# Side-chain changes in a minibinder against a Paracholeplasma protein

The starting design was a 69-residue minibinder that rested two helices and neighbouring loops against its target, a putative bipartite prolipoprotein diacylglyceryl transferase and phosphatase from Paracholeplasma. The target sequence may represent just one domain.

Target: MIDTVLFDLDGTLVDTNELIIDTVDHVFKTHLKQHQLEREDYIKFIGPTLRESFLNYAKSEAEIDYLIKAYKEKNLELHDHYVKAFEGASLLLSELKKEGYQLAIVSSKMNHMVRRGLAVTNLISFFDVIIGSDDVIKHKPDKEPILKALSFFKEVKKAIYVGDHPNDIMAAKNANIMSCGMNYSLHKEALLKANADFYIDSLIQLKEVLQHV

Starting design: MFKLAREIDYEDFTKEQRRQIFKLTREGHEEYYQIGLEKEGSEDAEEALEEYAEEFNEKLKELMEELKQ

Modelled complex:
């Protein structure tokens, strides 16, 4: 019986897609005006590193560094206005907490930015443990972030990791815990190839998964 | 910024010791976040956060030394 649930933040509990799209749009309209891109071109920035994504549009490493800096500054400016919880997040987490589940965030973002996203969406009080990128040496798909989160609970009988990226699924496998993929992922093809134990369409459906394992 | 906490092999500690380390690191992250909010946009934000991180690392080092006794 699962007693511990770990979540990724971005793309799983909080929707950052429009944040990324509008940040990229701003960078292009401000610093790369010669390019006329459409929404579907901006969506391609969701997934790759910023450096890899800007390679096709920049003439030098110095320009890429400048574009990344411009992106990060605008992303922070827009962050609190844009970041929204996915439907059912608050309801799910409230019900899981009421039922006595141990809850953690395991994210590739720095801890203070994870806390910022959770605070803006009013989800921060649900989580007993928050692990960000600055809490670990090795990152997903390595097992370290998951194992470190689990080490802070008094007792863990069985755990599941809920995420939207193939790295989430592989980290769970490497940590020998169950995995659940979110079907609304922008990485759905790669996520399916990672062969999670479960796939659900909405967060509230996780309750059904937890009842049958 | 919380380099000492990041580098700990938590398997070296009992569950009760881990809870003490966790309580301290959670409090540290909460304060780090609040300092960042208070200093957002200021020229001294990076320095203030670095100074706090150094203070936290010393507190954690002291706790770890106490736990090893």
């Amino acid at each position: 019986m699962i007693d511990t649930v770990l979540f990724d933040l971005d793309g799983t509990l909080v929707d950052t897609n429009e944040l990324i799209i509008d940040t990229v749009d701003h960078v292009f309209k401000t610093h790369l005006k010669q390019h006329q891109l459409e929404r579907e071109d901006y969506i391609k920035f969701i997934g790759p590193t910023l450096r890899e994504s800007f390679l096709n549009y920049a003439k030098s490493e110095a320009e890429i560094d400048y574009l990344i800096k411009a992106y990060k500054e605008k992303n922070l400016e827009l962050h609190d206005h844009y970041v929204k919880a996915f439907e059912g997040a608050s309801l799910l987490l409230s019900e899981l907490k009421k039922e006595g589940y141990q809850l953690a965030i395991v994210s590739s973002k720095m801890n203070h930015m994870v806390r910022r996203g959770l605070a803006v969406t009013n989800l921060i009080s649900f989580f007993d443990v928050i692990i960000g990128s600055d809490d670990v040496i090795k990152h997903k798909p390595d097992k370290e972030p998951i194992l470190k989160a689990l080490s802070f609970f008094k007792e863990v009988k069985k755990a599941i990791y809920v995420g939207d990226h193939p790295n989430d699924i592989m980290a769970a496998k490497n940590a020998n815990i169950m995995s659940c993929g979110m079907n609304y992922s922008l990485h759905k093809e790669a996520l399916l190839k990672a062969n999670a134990d479960f796939y659900i369409d909405s967060l509230i459906q996780l309750k059904e998964v937890l009842q049958h394992v | 910024m919380f380099k000492l906490a990041r580098e700990i092999d938590y398997e070296d500690f009992t569950k009760e010791q881990r809870r003490q380390i966790f309580k301290l690191t959670r409090e540290g992250h909460e304060e780090y976040y609040q300092i960042g909010l208070e200093k957002e946009g200021s020229e001294d934000a990076e320095e203030a956060l670095e100074e706090y991180a150094e203070e936290f690392n010393e507190k954690l080092k002291e706790l770890m030394e106490e736990l090893k006794q």

All structures were computed rather than measured, as was every verdict on whether a mutation strengthened, weakened or maintained binding.

On binder helix 1, R6 lay along target residues D134 to I137 and hydrogen-bonded through its backbone to target K148. Binder Y10, in the following loop, and F22, on helix 2, both met target F152. Farther along, binder H29 hydrogen-bonded to target D135, binder Y32 and Y33 leaned on target H112, and binder E40 formed a salt bridge with target R116. Throughout, residues numbered above 69 belong to the target.

## Round 1: F22Y

Binder F22, on helix 2, sat against target V129 and F152. Changing it to tyrosine produced a large predicted gain, and this variant became the working design. The ring kept both partners and added a hydrogen bond to the backbone of target I130. The hydroxyl probably satisfied an exposed polar group on that strand without sacrificing hydrophobic packing.

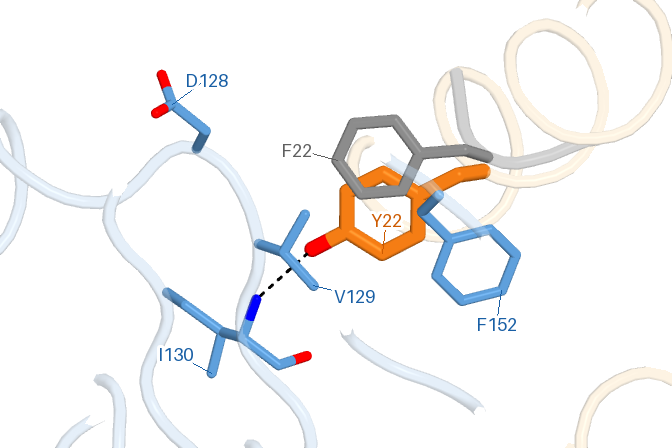
F22Y beside target D128, V129, I130 and F152, with the old side chain in gray, the new one in orange and target residues in blue. These views use one predicted model apiece and draw its polar contacts as dashes; the text goes by what most predictions agree on, which may be fewer bonds.

## Round 2: K15E

On helix 2, binder K15 only grazed target F153, K154 and E155. The glutamate variant was expected to be a much weaker binder and was set aside. It could not be placed reliably on the target. Repulsion from E155 was conceivable, but with the positive K154 also nearby, the cause remained unclear.

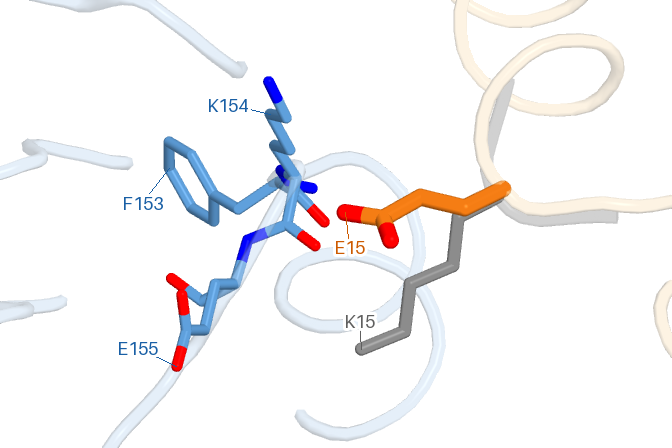
K15E, laid onto the earlier design's pose, near target F153, K154 and E155.

## Round 3: R19Q+G36F

Both mutations fell on binder helix 2, where R19 rested on target K154 and G36 had no steady partner. The pair was predicted to be helpful and was carried forward.

Q19 stayed against K154 and hydrogen-bonded to the backbone of target F152, while F36 reached target L76, H112, M113 and R116. Binder H29 and E30 lost their contacts with target R115. Filling the space beside glycine and removing a positive charge near K154 were both plausible benefits, but neither mutation was tested alone.

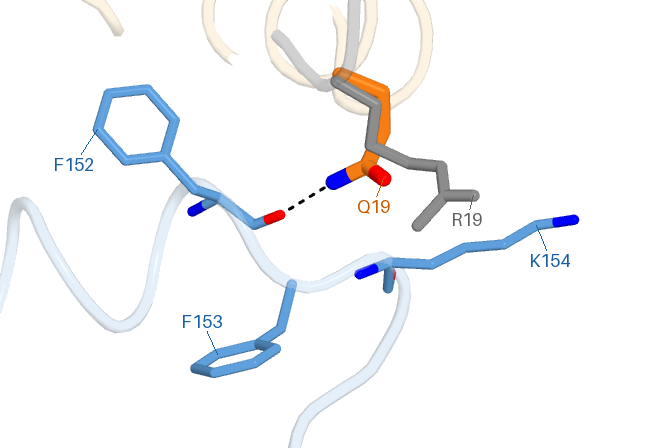
R19Q with target F152, F153 and K154.

## Round 4: H29Y

Binder H29, on helix 2, touched target N111 and hydrogen-bonded to D135. Tyrosine here was expected to hurt badly, so histidine stayed. Y29 still met N111 and both packed against and bonded to D135, so the contacts did not explain the loss. The longer side chain may have fitted this polar site only with strain.

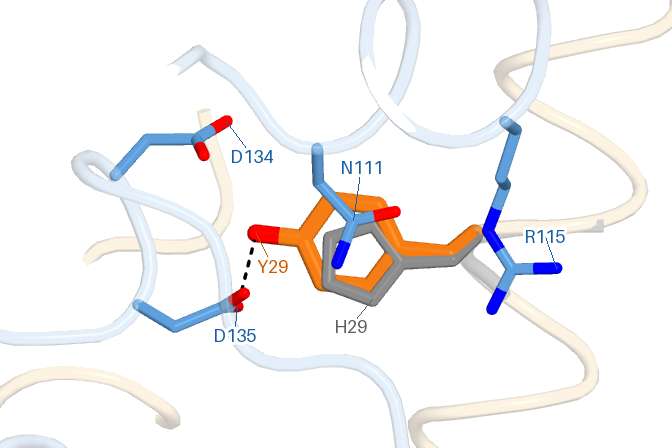
H29Y among target N111, R115, D134 and D135.

## Round 5: K15W

Tryptophan replaced binder K15, which by now just brushed target K154. The result was a large predicted loss, and the working design kept lysine. W15 lay against target F153 and K154, and binder Y22 gained a hydrogen bond to the backbone of target D128. These added contacts left the outcome unexplained, although a flexible, positive side chain might suit the interface edge better than a bulky ring or an acid.

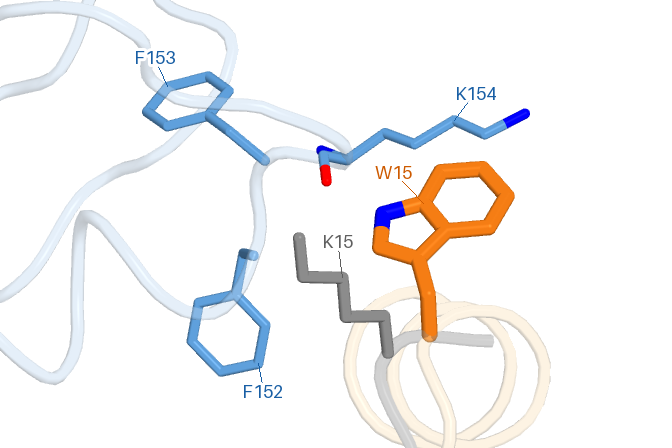
K15W next to target F152, F153 and K154.

## Round 6: A5F

Binder A5, on helix 1, scarcely reached target K148. With phenylalanine there, the variant was expected to be a stronger binder and became the working design.

F5 nestled among target I131, D135, K148 and F152, with a hydrogen bond from its backbone to K148. Binder Y10 shifted from F152 to S151, binder R18 met F152, and binder H29 regained R115. The ring likely covered a partly hydrophobic patch that alanine was too small to fill.

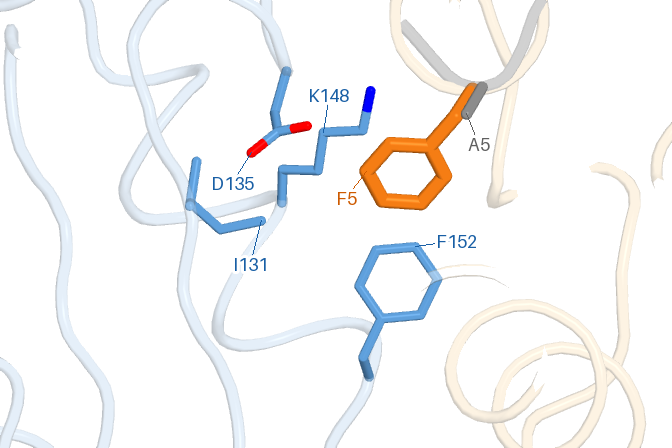
A5F with target I131, D135, K148 and F152.

## Round 7: H29L

Binder H29, now against target N111 and R115 and still bonded to D135, was changed to leucine. This was predicted to be very harmful and was not kept. No dependable bound arrangement emerged. Leucine's side chain cannot form hydrogen bonds, so this result and the tyrosine one together suggested that the site needed both polarity and a particular shape.

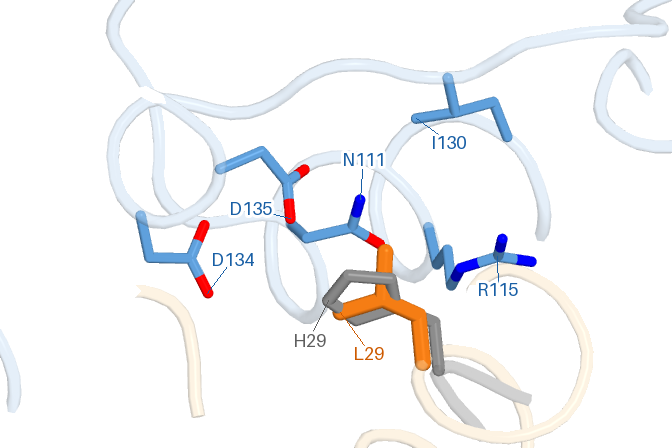
H29L, superimposed on the earlier design's pose, with target N111, R115, I130, D134 and D135.

## Round 8: F36Y

This mutation added a hydroxyl to binder F36, which contacted target L76, H112, M113 and R116. Predicted binding was about the same, and phenylalanine remained. Y36 kept H112 and M113, lost L76 and hydrogen-bonded to R116, apparently an even trade of hydrophobic contact for polar contact.

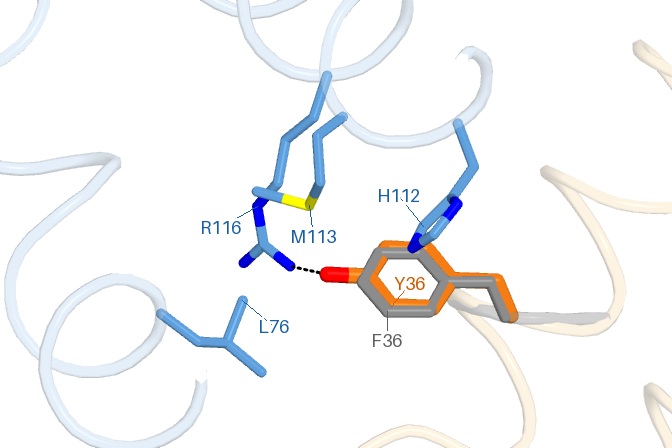
F36Y against target L76, H112, M113 and R116.

## Round 9: Q19H

Binder Q19 bonded to the backbone of target F152 and leaned on K154. Histidine was predicted to be harmless but was not adopted. H19 retained only the K154 contact, which implied that glutamine's hydrogen bond contributed little.

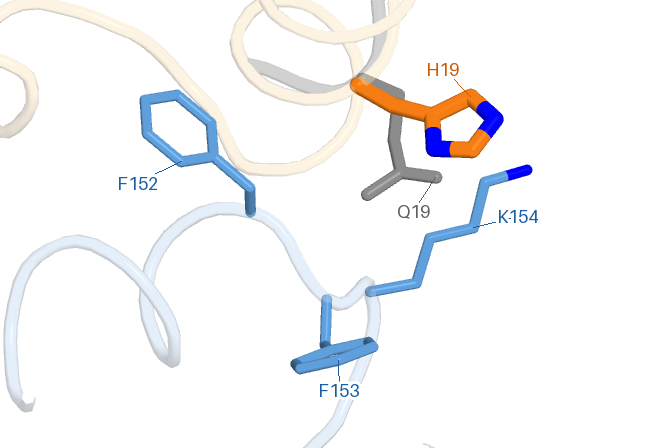
Q19H beside target F152, F153 and K154.

## Round 10: Y10E

In the loop after helix 1, binder Y10 lay on target K148 and S151. Glutamate was expected neither to help nor to hurt, and tyrosine stayed. E10 kept both partners, touched F152 and formed a salt bridge with K148. The charge pair may have compensated for losing the ring.

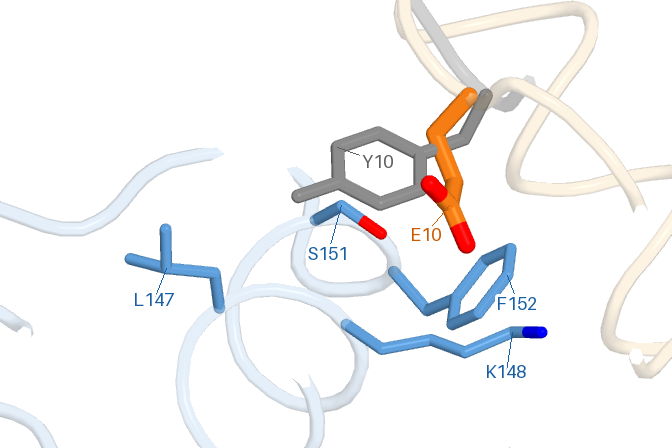
Y10E near target L147, K148, S151 and F152.

## Round 11: R6N

Binder R6, on helix 1, stretched across target D135, V136 and I137, its backbone bonded to K148. Asparagine brought no appreciable predicted change, leaving the working design as it was. N6 kept the K148 bond and D135 contact, and hydrogen-bonded to the backbones of target D134 and V136. Those bonds probably offset the reduced packing.

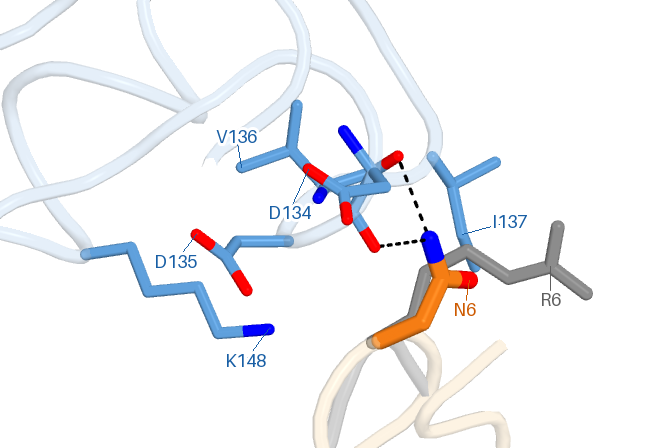
R6N with target D134, D135, V136, I137 and K148.

## Round 12: F5D+E30D

Aspartate replaced both binder F5, which sat among target I131, D135, K148 and F152, and binder E30, which skimmed R115 from helix 2. A large predicted loss followed, and the pair was dropped.

D5 and D30 formed salt bridges with target K148 and R115, respectively. However, the ring's packing vanished, D5 sat near the like-charged D135, and binder R6 lost its backbone bond to K148. Position 5 seemed the likelier cause, though the two mutations were not separated.

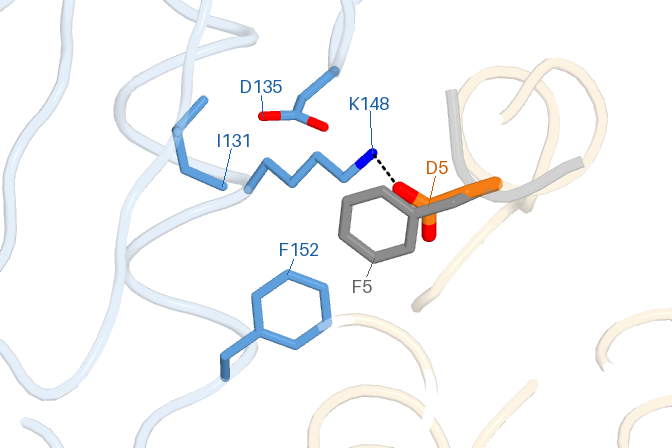
F5D among target I131, D135, K148 and F152.

## Round 13: R6M+H29Q

Binder R6 covered target D135 to I137, while binder H29 met N111, R115 and D135. With methionine and glutamine in their places, the design was expected to be a far weaker binder, and neither was retained.

M6 reproduced arginine's contacts, and Q29 touched N111 and hydrogen-bonded to R115 and D135, but binder F5 lost target I131. The contacts gave no clear explanation. Earlier sensitivity at position 29 pointed toward H29Q without excluding R6M.

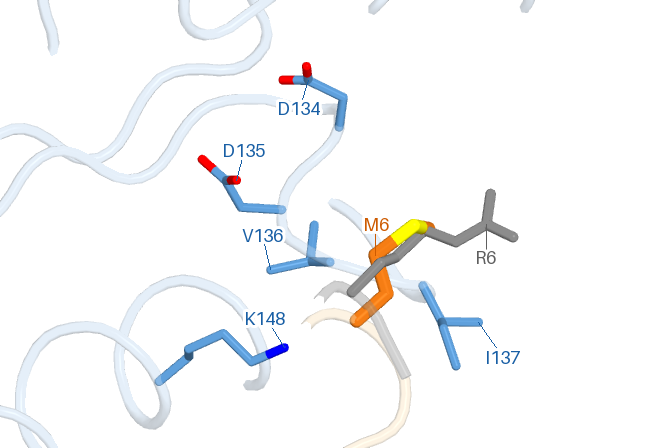
R6M alongside target D134, D135, V136, I137 and K148.

## Round 14: Q19I+L37M

On helix 2, binder Q19 engaged target F152 and K154, and binder L37 made only glancing contact with R116. Together, isoleucine and methionine were predicted to be neutral, so the working design stood. I19 kept K154 but lost the bond to F152, while M37 settled against R116. The effects were presumably small or cancelled out.

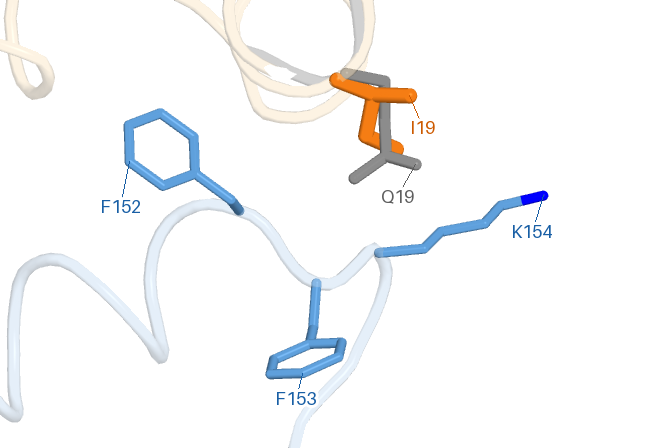
Q19I near target F152, F153 and K154.

## Round 15: Q19F+Y22L

Phenylalanine replaced binder Q19, beside target F152 and K154, and leucine replaced binder Y22, which lay on V129 and F152 and bonded to I130. The combination was expected to hurt and was discarded.

F19 found no stable partner. L22 preserved the hydrophobic contacts but lost the I130 bond, while binder R18 and I21 made new contacts with target S151 and F152, respectively. The missing hydroxyl was a likely cause, consistent with round 1, although Q19F may have contributed.

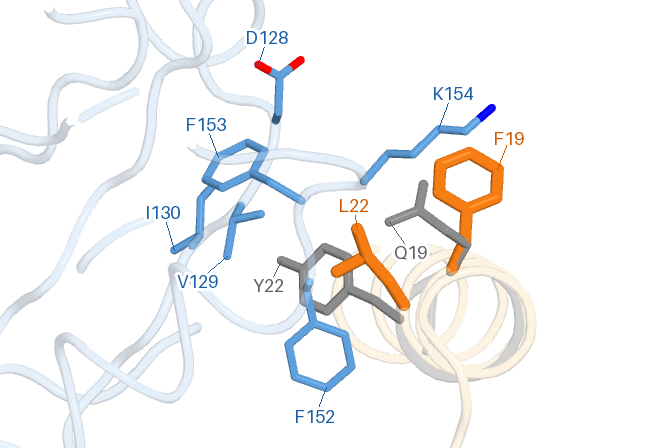
Q19F+Y22L with target D128, V129, I130, F152, F153 and K154.

## Round 16: F36W+E40V

Binder F36 occupied the patch formed by target L76, H112, M113 and R116, and binder loop residue E40 touched L76 and paired with R116. Substituting tryptophan and valine was predicted to be harmless, with no gain to carry forward.

W36 kept the same partners, and V40 held L76 without the salt bridge. Binder Y33 gained a hydrogen bond to R116 and binder L37 packed against it, perhaps making up the difference.

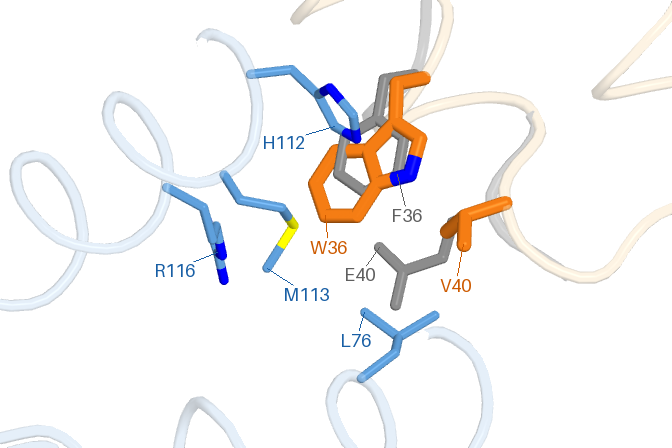
F36W+E40V against target L76, H112, M113 and R116.

## The final design: A5F+R19Q+F22Y+G36F

The best design overall was the working design from round 6. It had a confidently modelled interface and was expected to be a much stronger binder than the start.

Final design: MFKLFREIDYEDFTKEQRQQIYKLTREGHEEYYQIFLEKEGSEDAEEALEEYAEEFNEKLKELMEELKQ

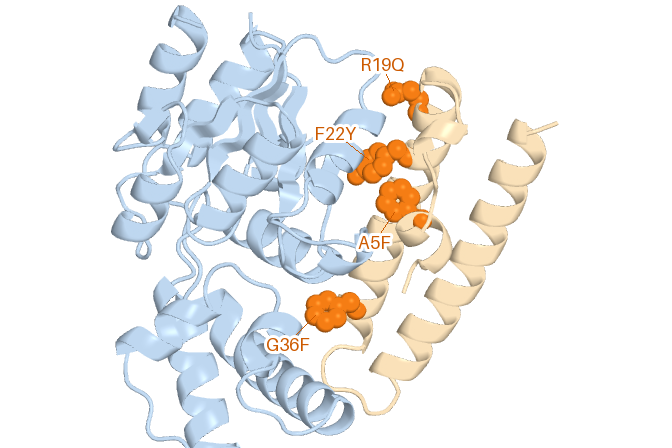
The whole final complex, with the target in pale blue, the binder in pale orange and side chains that differ from the start as orange spheres.

## What this target wants from a binder

The predictions favored an interface carried by binder positions 5, 22, 29 and 36. Tyrosine at 22 combined packing against target V129 and F152 with a hydrogen bond to the I130 backbone. Phenylalanine at 5 covered the patch around target I131, K148 and F152. At 36, an aromatic ring suited target H112, M113 and R116, with phenylalanine, tyrosine and tryptophan (tested alongside E40V) faring similarly, although the original gain came jointly with R19Q. At 29, facing target D135, histidine was preferred: every variant that replaced it showed a large predicted loss, even when a hydrogen bond survived.

The models were more tolerant elsewhere on the binder, accepting asparagine at 6, glutamate at 10 and several side chains at 19. They disfavored glutamate or tryptophan in place of K15, despite its light contact, as well as the paired mutations that put an acid at 5 or leucine at 22. Extra salt bridges or hydrogen bonds did not reliably improve predicted binding, which was best served by well-fitted rings and by keeping binder H29 and K15.